Q: What chemical problem does this site pose?

A: The target, the E3 ubiquitin-protein ligase RNF181 (isoform X2, from Marmota), offers a surface built mostly from loops, with a short stretch of helix. Greasy side chains lie among exposed backbone groups and positive charges, so a binder has to cover the nonpolar parts without stranding polar groups away from water. Every structure here, and every gain, loss or tie, is a computational estimate rather than a measurement.

Q: The target sequence is: MDLEDLGLVVDWDHHLPPPAAKAVVESLPRTVISGSQAELKCPVCLLEFEEQETVIEMPCHHLFHSNCILPWLSKTNSCPLCRHELPTDDDTYEEHRRDKARKQQQQHRLENLHGAMYT

The starting binder is: NKKEELLEKIKEIYEKLEEKDPQAGLFAEFLIERLEENGGDEERIEETYEYLKELLEEVEKSN

Co-folded model of the target and the binder:
Amino acid sequence: MDLEDLGLVVDWDHHLPPPAAKAVVESLPRTVISGSQAELKCPVCLLEFEEQETVIEMPCHHLFHSNCILPWLSKTNSCPLCRHELPTDDDTYEEHRRDKARKQQQQHRLENLHGAMYT
Amino acid sequence: NKKEELLEKIKEIYEKLEEKDPQAGLFAEFLIERLEENGGDEERIEETYEYLKELLEEVEKSN
Repeated sequence: MDLEDLGLVVDWDHHLPPPAAKAVVESLPRTVISGSQAELKCPVCLLEFEEQETVIEMPCHHLFHSNCILPWLSKTNSCPLCRHELPTDDDTYEEHRRDKARKQQQQHRLENLHGAMYT
Repeated sequence: NKKEELLEKIKEIYEKLEEKDPQAGLFAEFLIERLEENGGDEERIEETYEYLKELLEEVEKSN
């Protein structure tokens, strides 16, 4: 029995993206909190970081407690604050991301052509 | 009581967020879980409510 037979056809626009790829999550850089960084808050729990604690940094450069961001990334692939996406191990979702980016790029090219014609 | 009223409003916002944007719904779920773990006083509940209210406005504007 597959998901379509259960009426669970995945519509990624209305469902959580899949978890971030395990290898990508494991490779995220660690940062030791120092100085003014201790005044920052973890976006997931809204609690301030402590001096000298080790936290996880997303490619978008937002910082998180490991106990906050790791459970989050086990459910979905994006930064909780800015929604920057990490790669996933789900081929269907990765195809969806590629198609979405292609459509946005196509629309952007059309707008540029119209602008050039009117200048 | 004010604490319970805010929690009810937070639940209402959560349900709307989850319907419109599952990622925002997940974020709200994580925040609600943290309130319960920390024994959330009225100030923290109020801060969470205000934050989620702003998030809902952003989600509704994007749709």

How do they meet?

A: Mainly through the binder's second helix. Its Pro22, Gln23 and Leu26 lie against target Leu16, its Phe27 and Phe30 flank target Trp72, and its Leu31 and Arg34 reach the loop carrying target Cys45 and Leu46. Each mutant is compared with the parent, meaning the best design up to that point.

Q: Binder Ala24, in the second helix, only grazes target Arg83. What does Ala24→Ser do?

A: Predicted binding is essentially unchanged, so the parent stays. The serine hydrogen-bonds to Arg83, and binder Leu31 picks up target Cys45. An exposed hydrogen bond may be worth little more than the bonds to water it replaces.

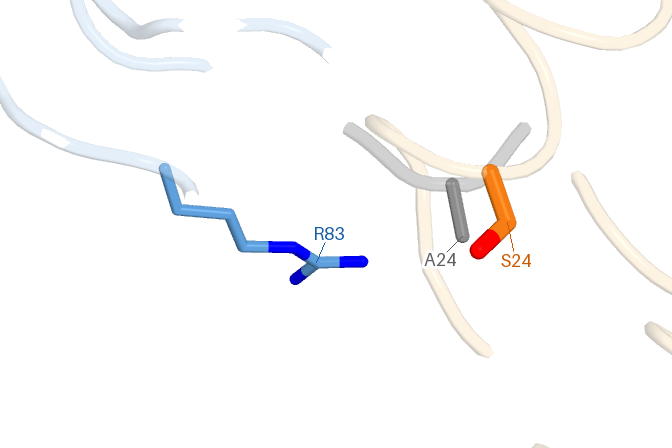
Ala24→Ser beside target Arg83, with the old side chain gray, the new one orange and target residues blue, as in all the close-ups. Only one of the repeated predictions is pictured each time, with dashes for its possible hydrogen bonds; the description keeps to bonds found in a majority of the models.

Q: Binder Asp21, in the loop before that helix, forms a salt bridge with target Arg83. What about Asp21→Tyr?

A: It makes no real difference to predicted binding and is not kept. The tyrosine finds no lasting partner. Elsewhere, binder Gln23 hydrogen-bonds to target Thr76, binder Arg34 bonds to the backbone of target Asn67, and binder Glu47 pairs with target Lys41. Either these compensate or the original bridge contributes little.

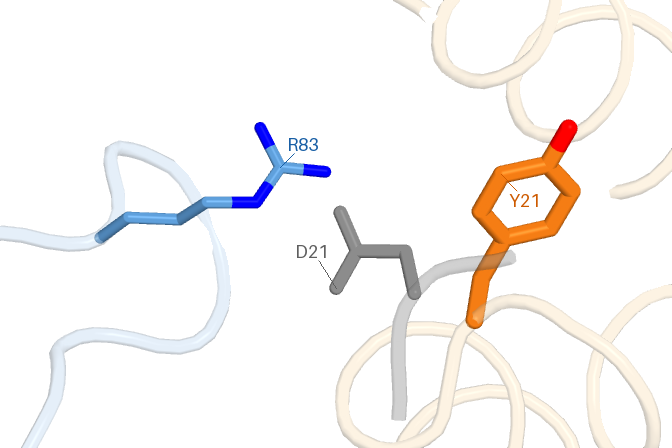
Asp21→Tyr, shown with target Arg83.

Q: Binder Phe30 rests on target Val44, Pro71 and Trp72. How does Phe30→Asp fare?

A: Predicted binding is much weaker, and the parent stands. The mutant cannot be placed on the target with confidence, so there are no contacts to interpret. Probably a small charged group, costly to strip of water, is a poor replacement for a ring on this nonpolar patch.

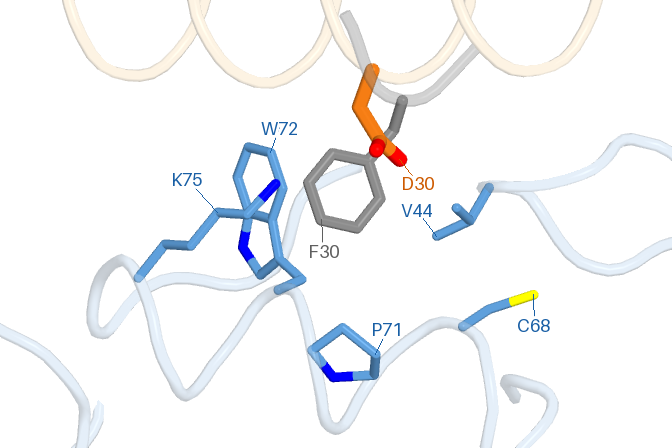
Phe30→Asp, with target Val44, Cys68, Pro71, Trp72 and Lys75.

Q: Next door, binder Leu31 touches target Leu46. What happens with Leu31→Met?

A: Predicted binding is greatly improved, and this mutant becomes the parent. Methionine still lies against Leu46. Meanwhile binder Arg34 gains contact with target Cys68 and the Asn67 backbone, and binder Glu47 bridges to target Lys41. A flexible, unbranched chain may let the neighbors settle more closely. The two polar links also appeared with Asp21→Tyr, though, so they alone hardly explain the gain.

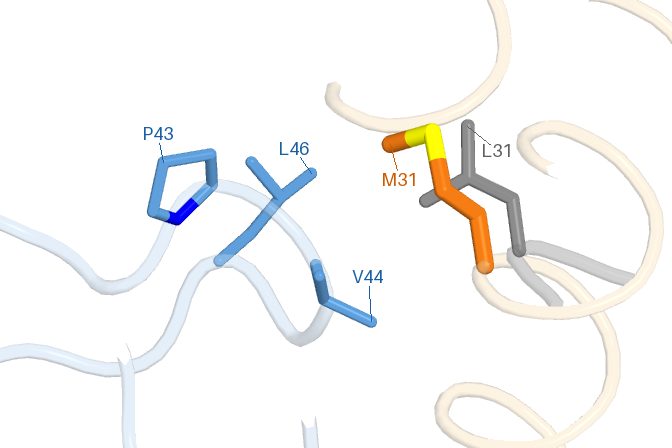
Leu31→Met, with target Pro43, Val44 and Leu46.

Q: Binder Glu47, in the third helix, now pairs with target Lys41 and leans on Leu46. What if Glu47→Arg reverses its charge?

A: Predicted binding stays about level, and glutamate is retained. The salt bridge goes, but the new arginine hydrogen-bonds to the backbone of target Leu46, and binder Arg44 to that of target Cys45. This looks like an even trade of polar contacts.

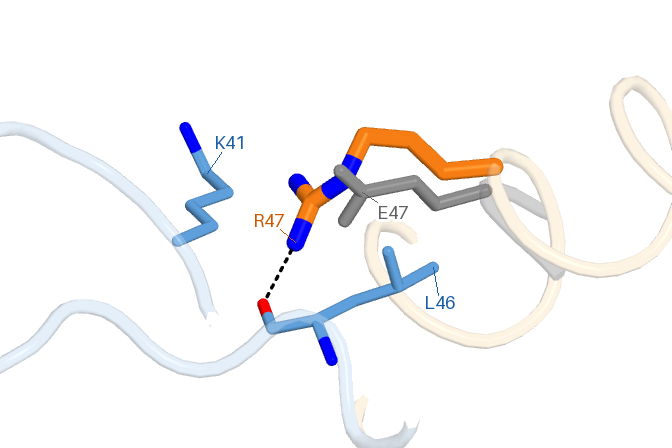
Glu47→Arg, with target Lys41 and Leu46.

Q: Binder Thr48, also in the third helix, just brushes target Leu46. What comes of Thr48→Trp?

A: Predicted binding is sharply reduced, so it is dropped. Tryptophan covers target Cys45 and Leu46, binder Arg44 bonds to the Cys45 backbone, and binder Gln23 reaches target Trp72. However, binder Gln23, Phe27 and Phe30 lose target Pro17, Pro43 and Val44, respectively. The bulky ring seems to win local contact by shifting the second helix out of its seat.

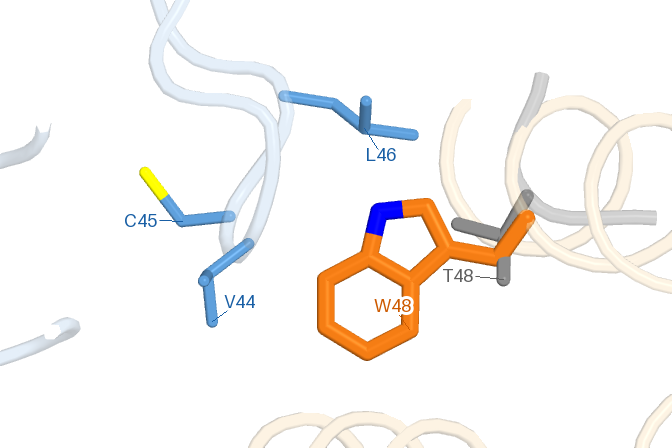
Thr48→Trp, with target Val44, Cys45 and Leu46.

Q: Back at binder Phe30, on target Val44, Pro71 and Trp72, what does Phe30→Val give?

A: Far weaker predicted binding, so phenylalanine stays. Valine reaches only Trp72. Binder Arg34 loses target Cys45 and its backbone bond to Asn67, though it now rests against that residue, and binder Gln23 and Leu26 shift their contacts. Valine is nonpolar but probably too short to span the patch.

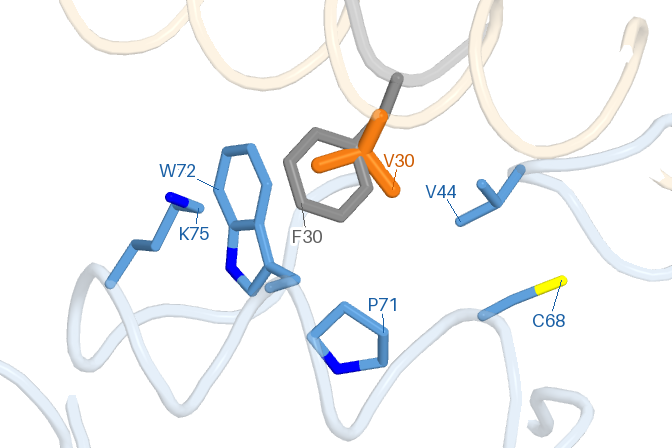
Phe30→Val, with target Val44, Cys68, Pro71, Trp72 and Lys75.

Q: And Phe30→Leu, against those same target residues?

A: Predicted binding again falls far below the parent's, and the mutant is discarded. Leucine keeps Val44 and Trp72 but misses Pro71, while binder Gln23 and Phe27 lose target Pro17 and Pro43. The patch appears to need the reach and flat face of a ring, which suit packing against proline and tryptophan.

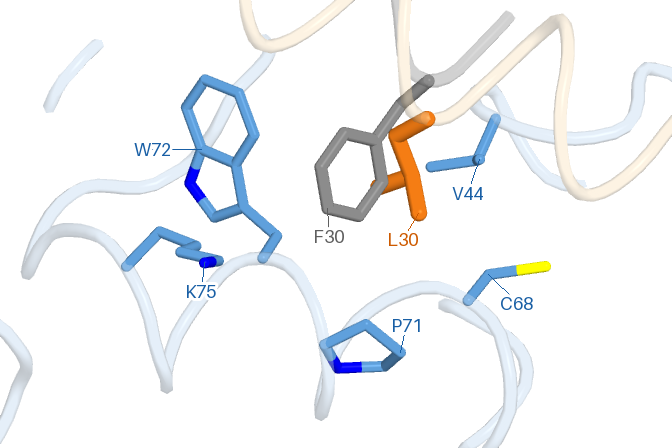
Phe30→Leu, with target Val44, Cys68, Pro71, Trp72 and Lys75.

Q: Binder Arg34 lies along target Cys45 and Cys68 and hydrogen-bonds to the Asn67 backbone. What is the effect of Arg34→Asn?

A: Predicted binding is reduced, and arginine remains. Asparagine touches only Cys45. Farther off, binder Leu26 loses target Lys75, and binder Gln23 trades target Pro17 for Trp72. Arginine's length likely matters, letting it pack with its stem and donate a hydrogen bond from its tip.

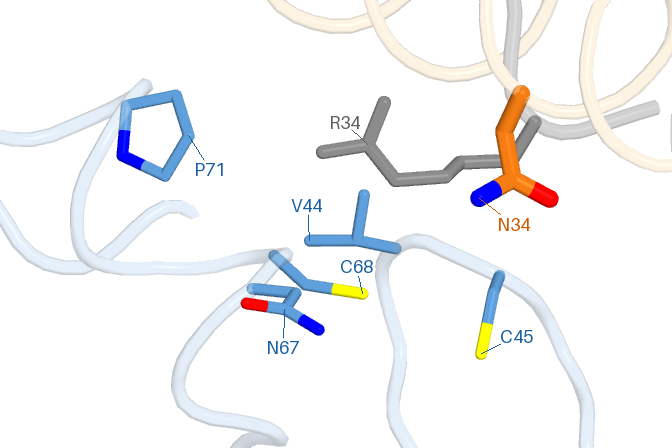
Arg34→Asn, with target Val44, Cys45, Asn67, Cys68 and Pro71.

Q: Binder Met31 sits against target Leu46. How does Met31→Tyr compare?

A: Its predicted binding is much weaker, so methionine is kept. Yet tyrosine touches target Val44, Cys45 and Leu46 and hydrogen-bonds to the Pro43 backbone, while binder Leu26 adds target Thr76. The contacts do not explain the loss. Perhaps a rigid ring is awkward where a pliable chain fits.

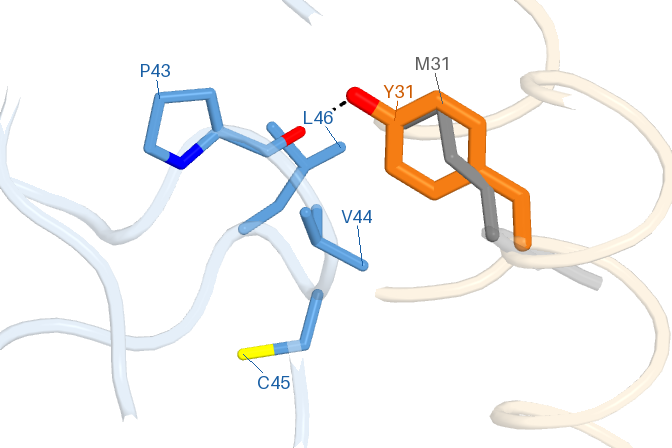
Met31→Tyr, with target Pro43, Val44, Cys45 and Leu46.

Q: What about Thr48→His, where the binder's threonine scarcely reaches target Leu46?

A: Predicted binding is stronger, and this becomes the parent, carrying Met31 and His48. Histidine rests on Leu46, binder Met31 gains target Val44, and binder Arg44 bonds to the target Cys45 backbone, although binder Leu26 lets go of target Lys75. A modest ring plausibly fills space that threonine leaves empty, without the disruption seen with tryptophan.

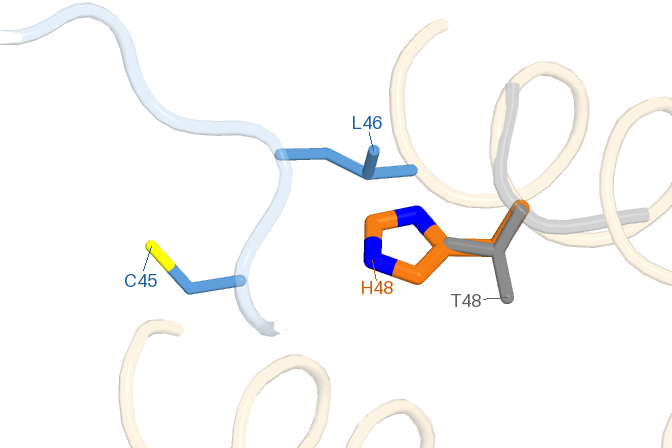
Thr48→His, with target Cys45 and Leu46.

Q: In this parent, binder Phe30 contacts target Lys75 as well as Val44, Pro71 and Trp72. What does Phe30→Ile do?

A: It leaves predicted binding greatly reduced and is not adopted. Isoleucine holds only Pro71 and Trp72. Binder Met31 loses target Val44, and binder Arg34 slips off target Cys45 and trades its Asn67 hydrogen bond for simple contact; binder Leu26 regains target Lys75. Like valine and leucine, isoleucine seems unable to cover the whole patch.

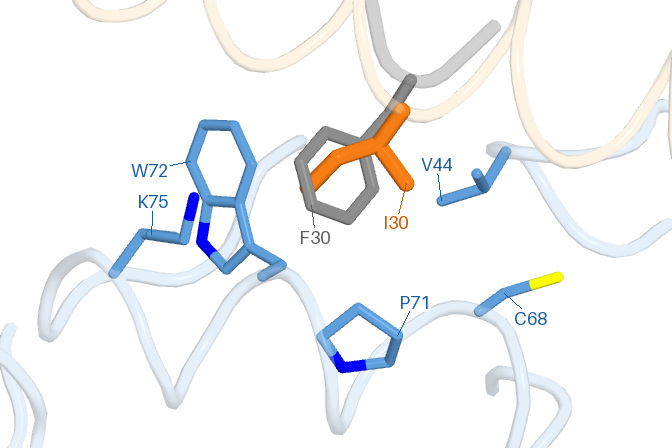
Phe30→Ile, with target Val44, Cys68, Pro71, Trp72 and Lys75.

Q: With target Lys75 now among the ring's neighbors, how does Phe30→Asp fare in this parent?

A: Predicted binding is far weaker here too, and the parent is retained. Aspartate forms a salt bridge with Lys75, which binder Leu26 also touches, but the packing on Val44, Pro71 and Trp72 is gone. A charge pair evidently cannot repay the loss of that nonpolar cover.

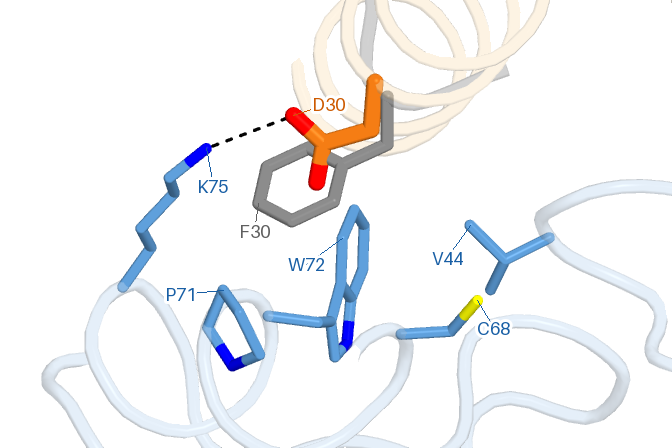
Phe30→Asp, with target Val44, Cys68, Pro71, Trp72 and Lys75.

Q: Binder Gln23, early in the second helix, currently touches target Leu16 and Arg83 and hydrogen-bonds to Ser78. What follows from Gln23→His?

A: Predicted binding is improved, so His23 joins Met31 and His48 in the parent. Histidine leaves Leu16 but keeps Arg83 and the Ser78 bond, packs against target Trp72 and Pro80, and hydrogen-bonds to the Pro80 backbone. Binder Leu26 recovers target Lys75, and binder Phe27 adds target Leu81. A ring with polar nitrogens probably suits a spot offering both nonpolar surface and hydrogen-bond partners.

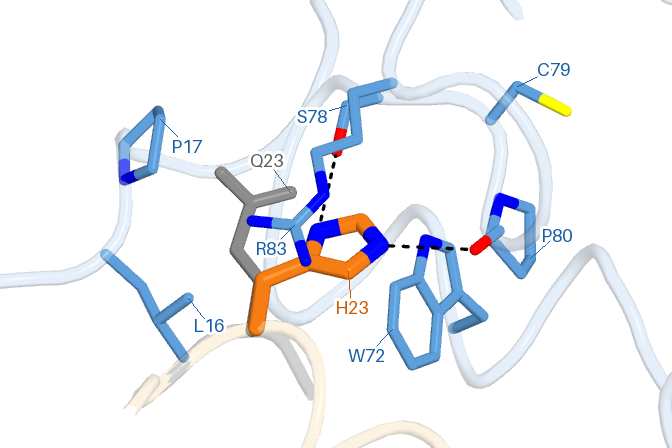
Gln23→His, with target Leu16, Pro17, Trp72, Ser78, Cys79, Pro80 and Arg83.

Q: Asn1, at the binder's tip, has no stable contact with the target. What about Asn1→Ser?

A: Predicted binding is about the same, and the substitution is not kept. Serine makes no lasting contact either, presumably because this end lies away from the site.

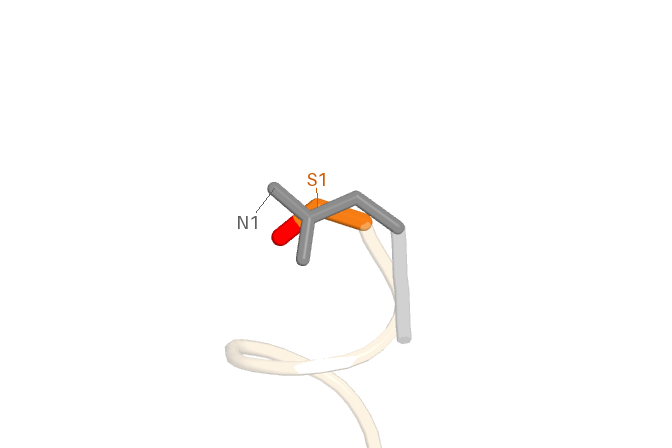
Asn1→Ser, with no target residue near enough to draw.

Q: Binder Glu5, in the first helix, also lacks a regular target partner. What does Glu5→Arg do?

A: The parent stays, with predicted binding effectively unchanged. Arginine finds no partner either, so the charge here seems to matter little.

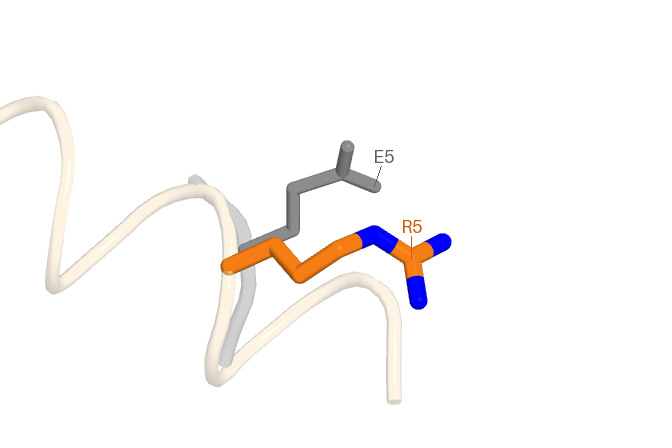
Glu5→Arg, with no target residue close enough to show.

Q: Binder Gly25 is in the second helix but makes no persistent target contact. And Gly25→Ala?

A: Predicted binding hardly moves, and glycine is retained. Alanine does not engage the target, and its general preference for helices brings no evident benefit.

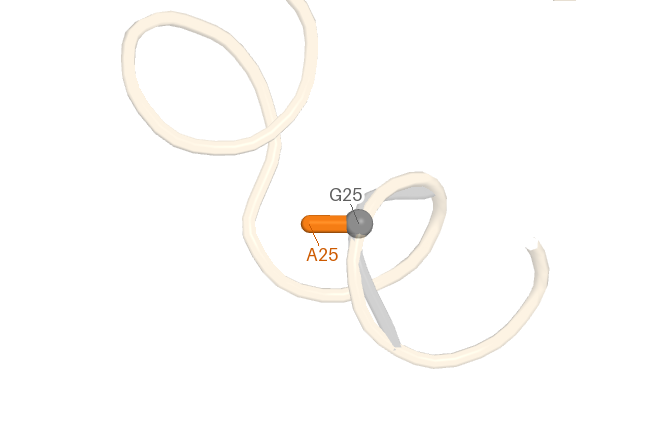
Gly25→Ala, with no target residue within drawing range.

Q: Which design is best overall?

A: The one combining Leu31→Met, Thr48→His and Gln23→His. Its predicted binding is much stronger than the starting binder's, and its interface is modelled with confidence.

Its sequence is: NKKEELLEKIKEIYEKLEEKDPHAGLFAEFMIERLEENGGDEERIEEHYEYLKELLEEVEKSN

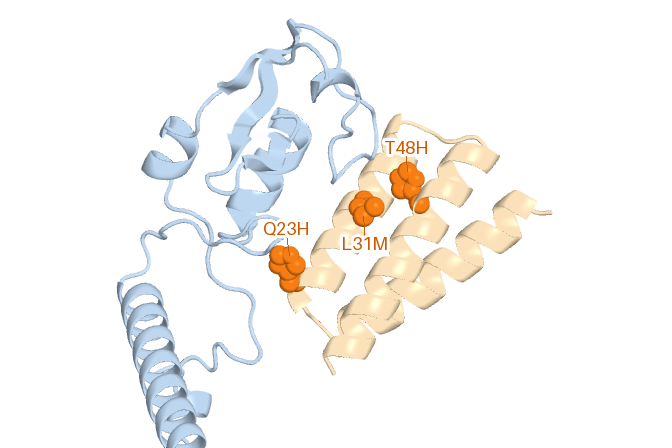
The whole final complex, with the target pale blue, the binder pale orange and side chains that differ from the start as orange spheres.

Q: What does this target want from a binder?

A: The predictions favor a helix presenting an aromatic ring at binder position 30, spanning target Val44, Pro71, Trp72 and Lys75. Binder Leu26 and Phe27 extend that nonpolar cover around Trp72, though neither is tested by substitution. Around this core, the preferences are for a flexible nonpolar chain at 31, a long hydrogen-bond donor at 34 reaching the target Asn67 backbone, a polar ring at 23 beside target Ser78 and Pro80, and a modest ring at 48 on target Leu46.

They disfavor aliphatic or acidic replacements for binder Phe30, a short side chain at 34, and bulky rings such as tyrosine at 31 or tryptophan at 48. The substitutions tried at outlying polar contacts, or away from the site, change little. Extra contacts alone are a poor guide: the favored side chains appear to fit their own spot while leaving the central packing intact.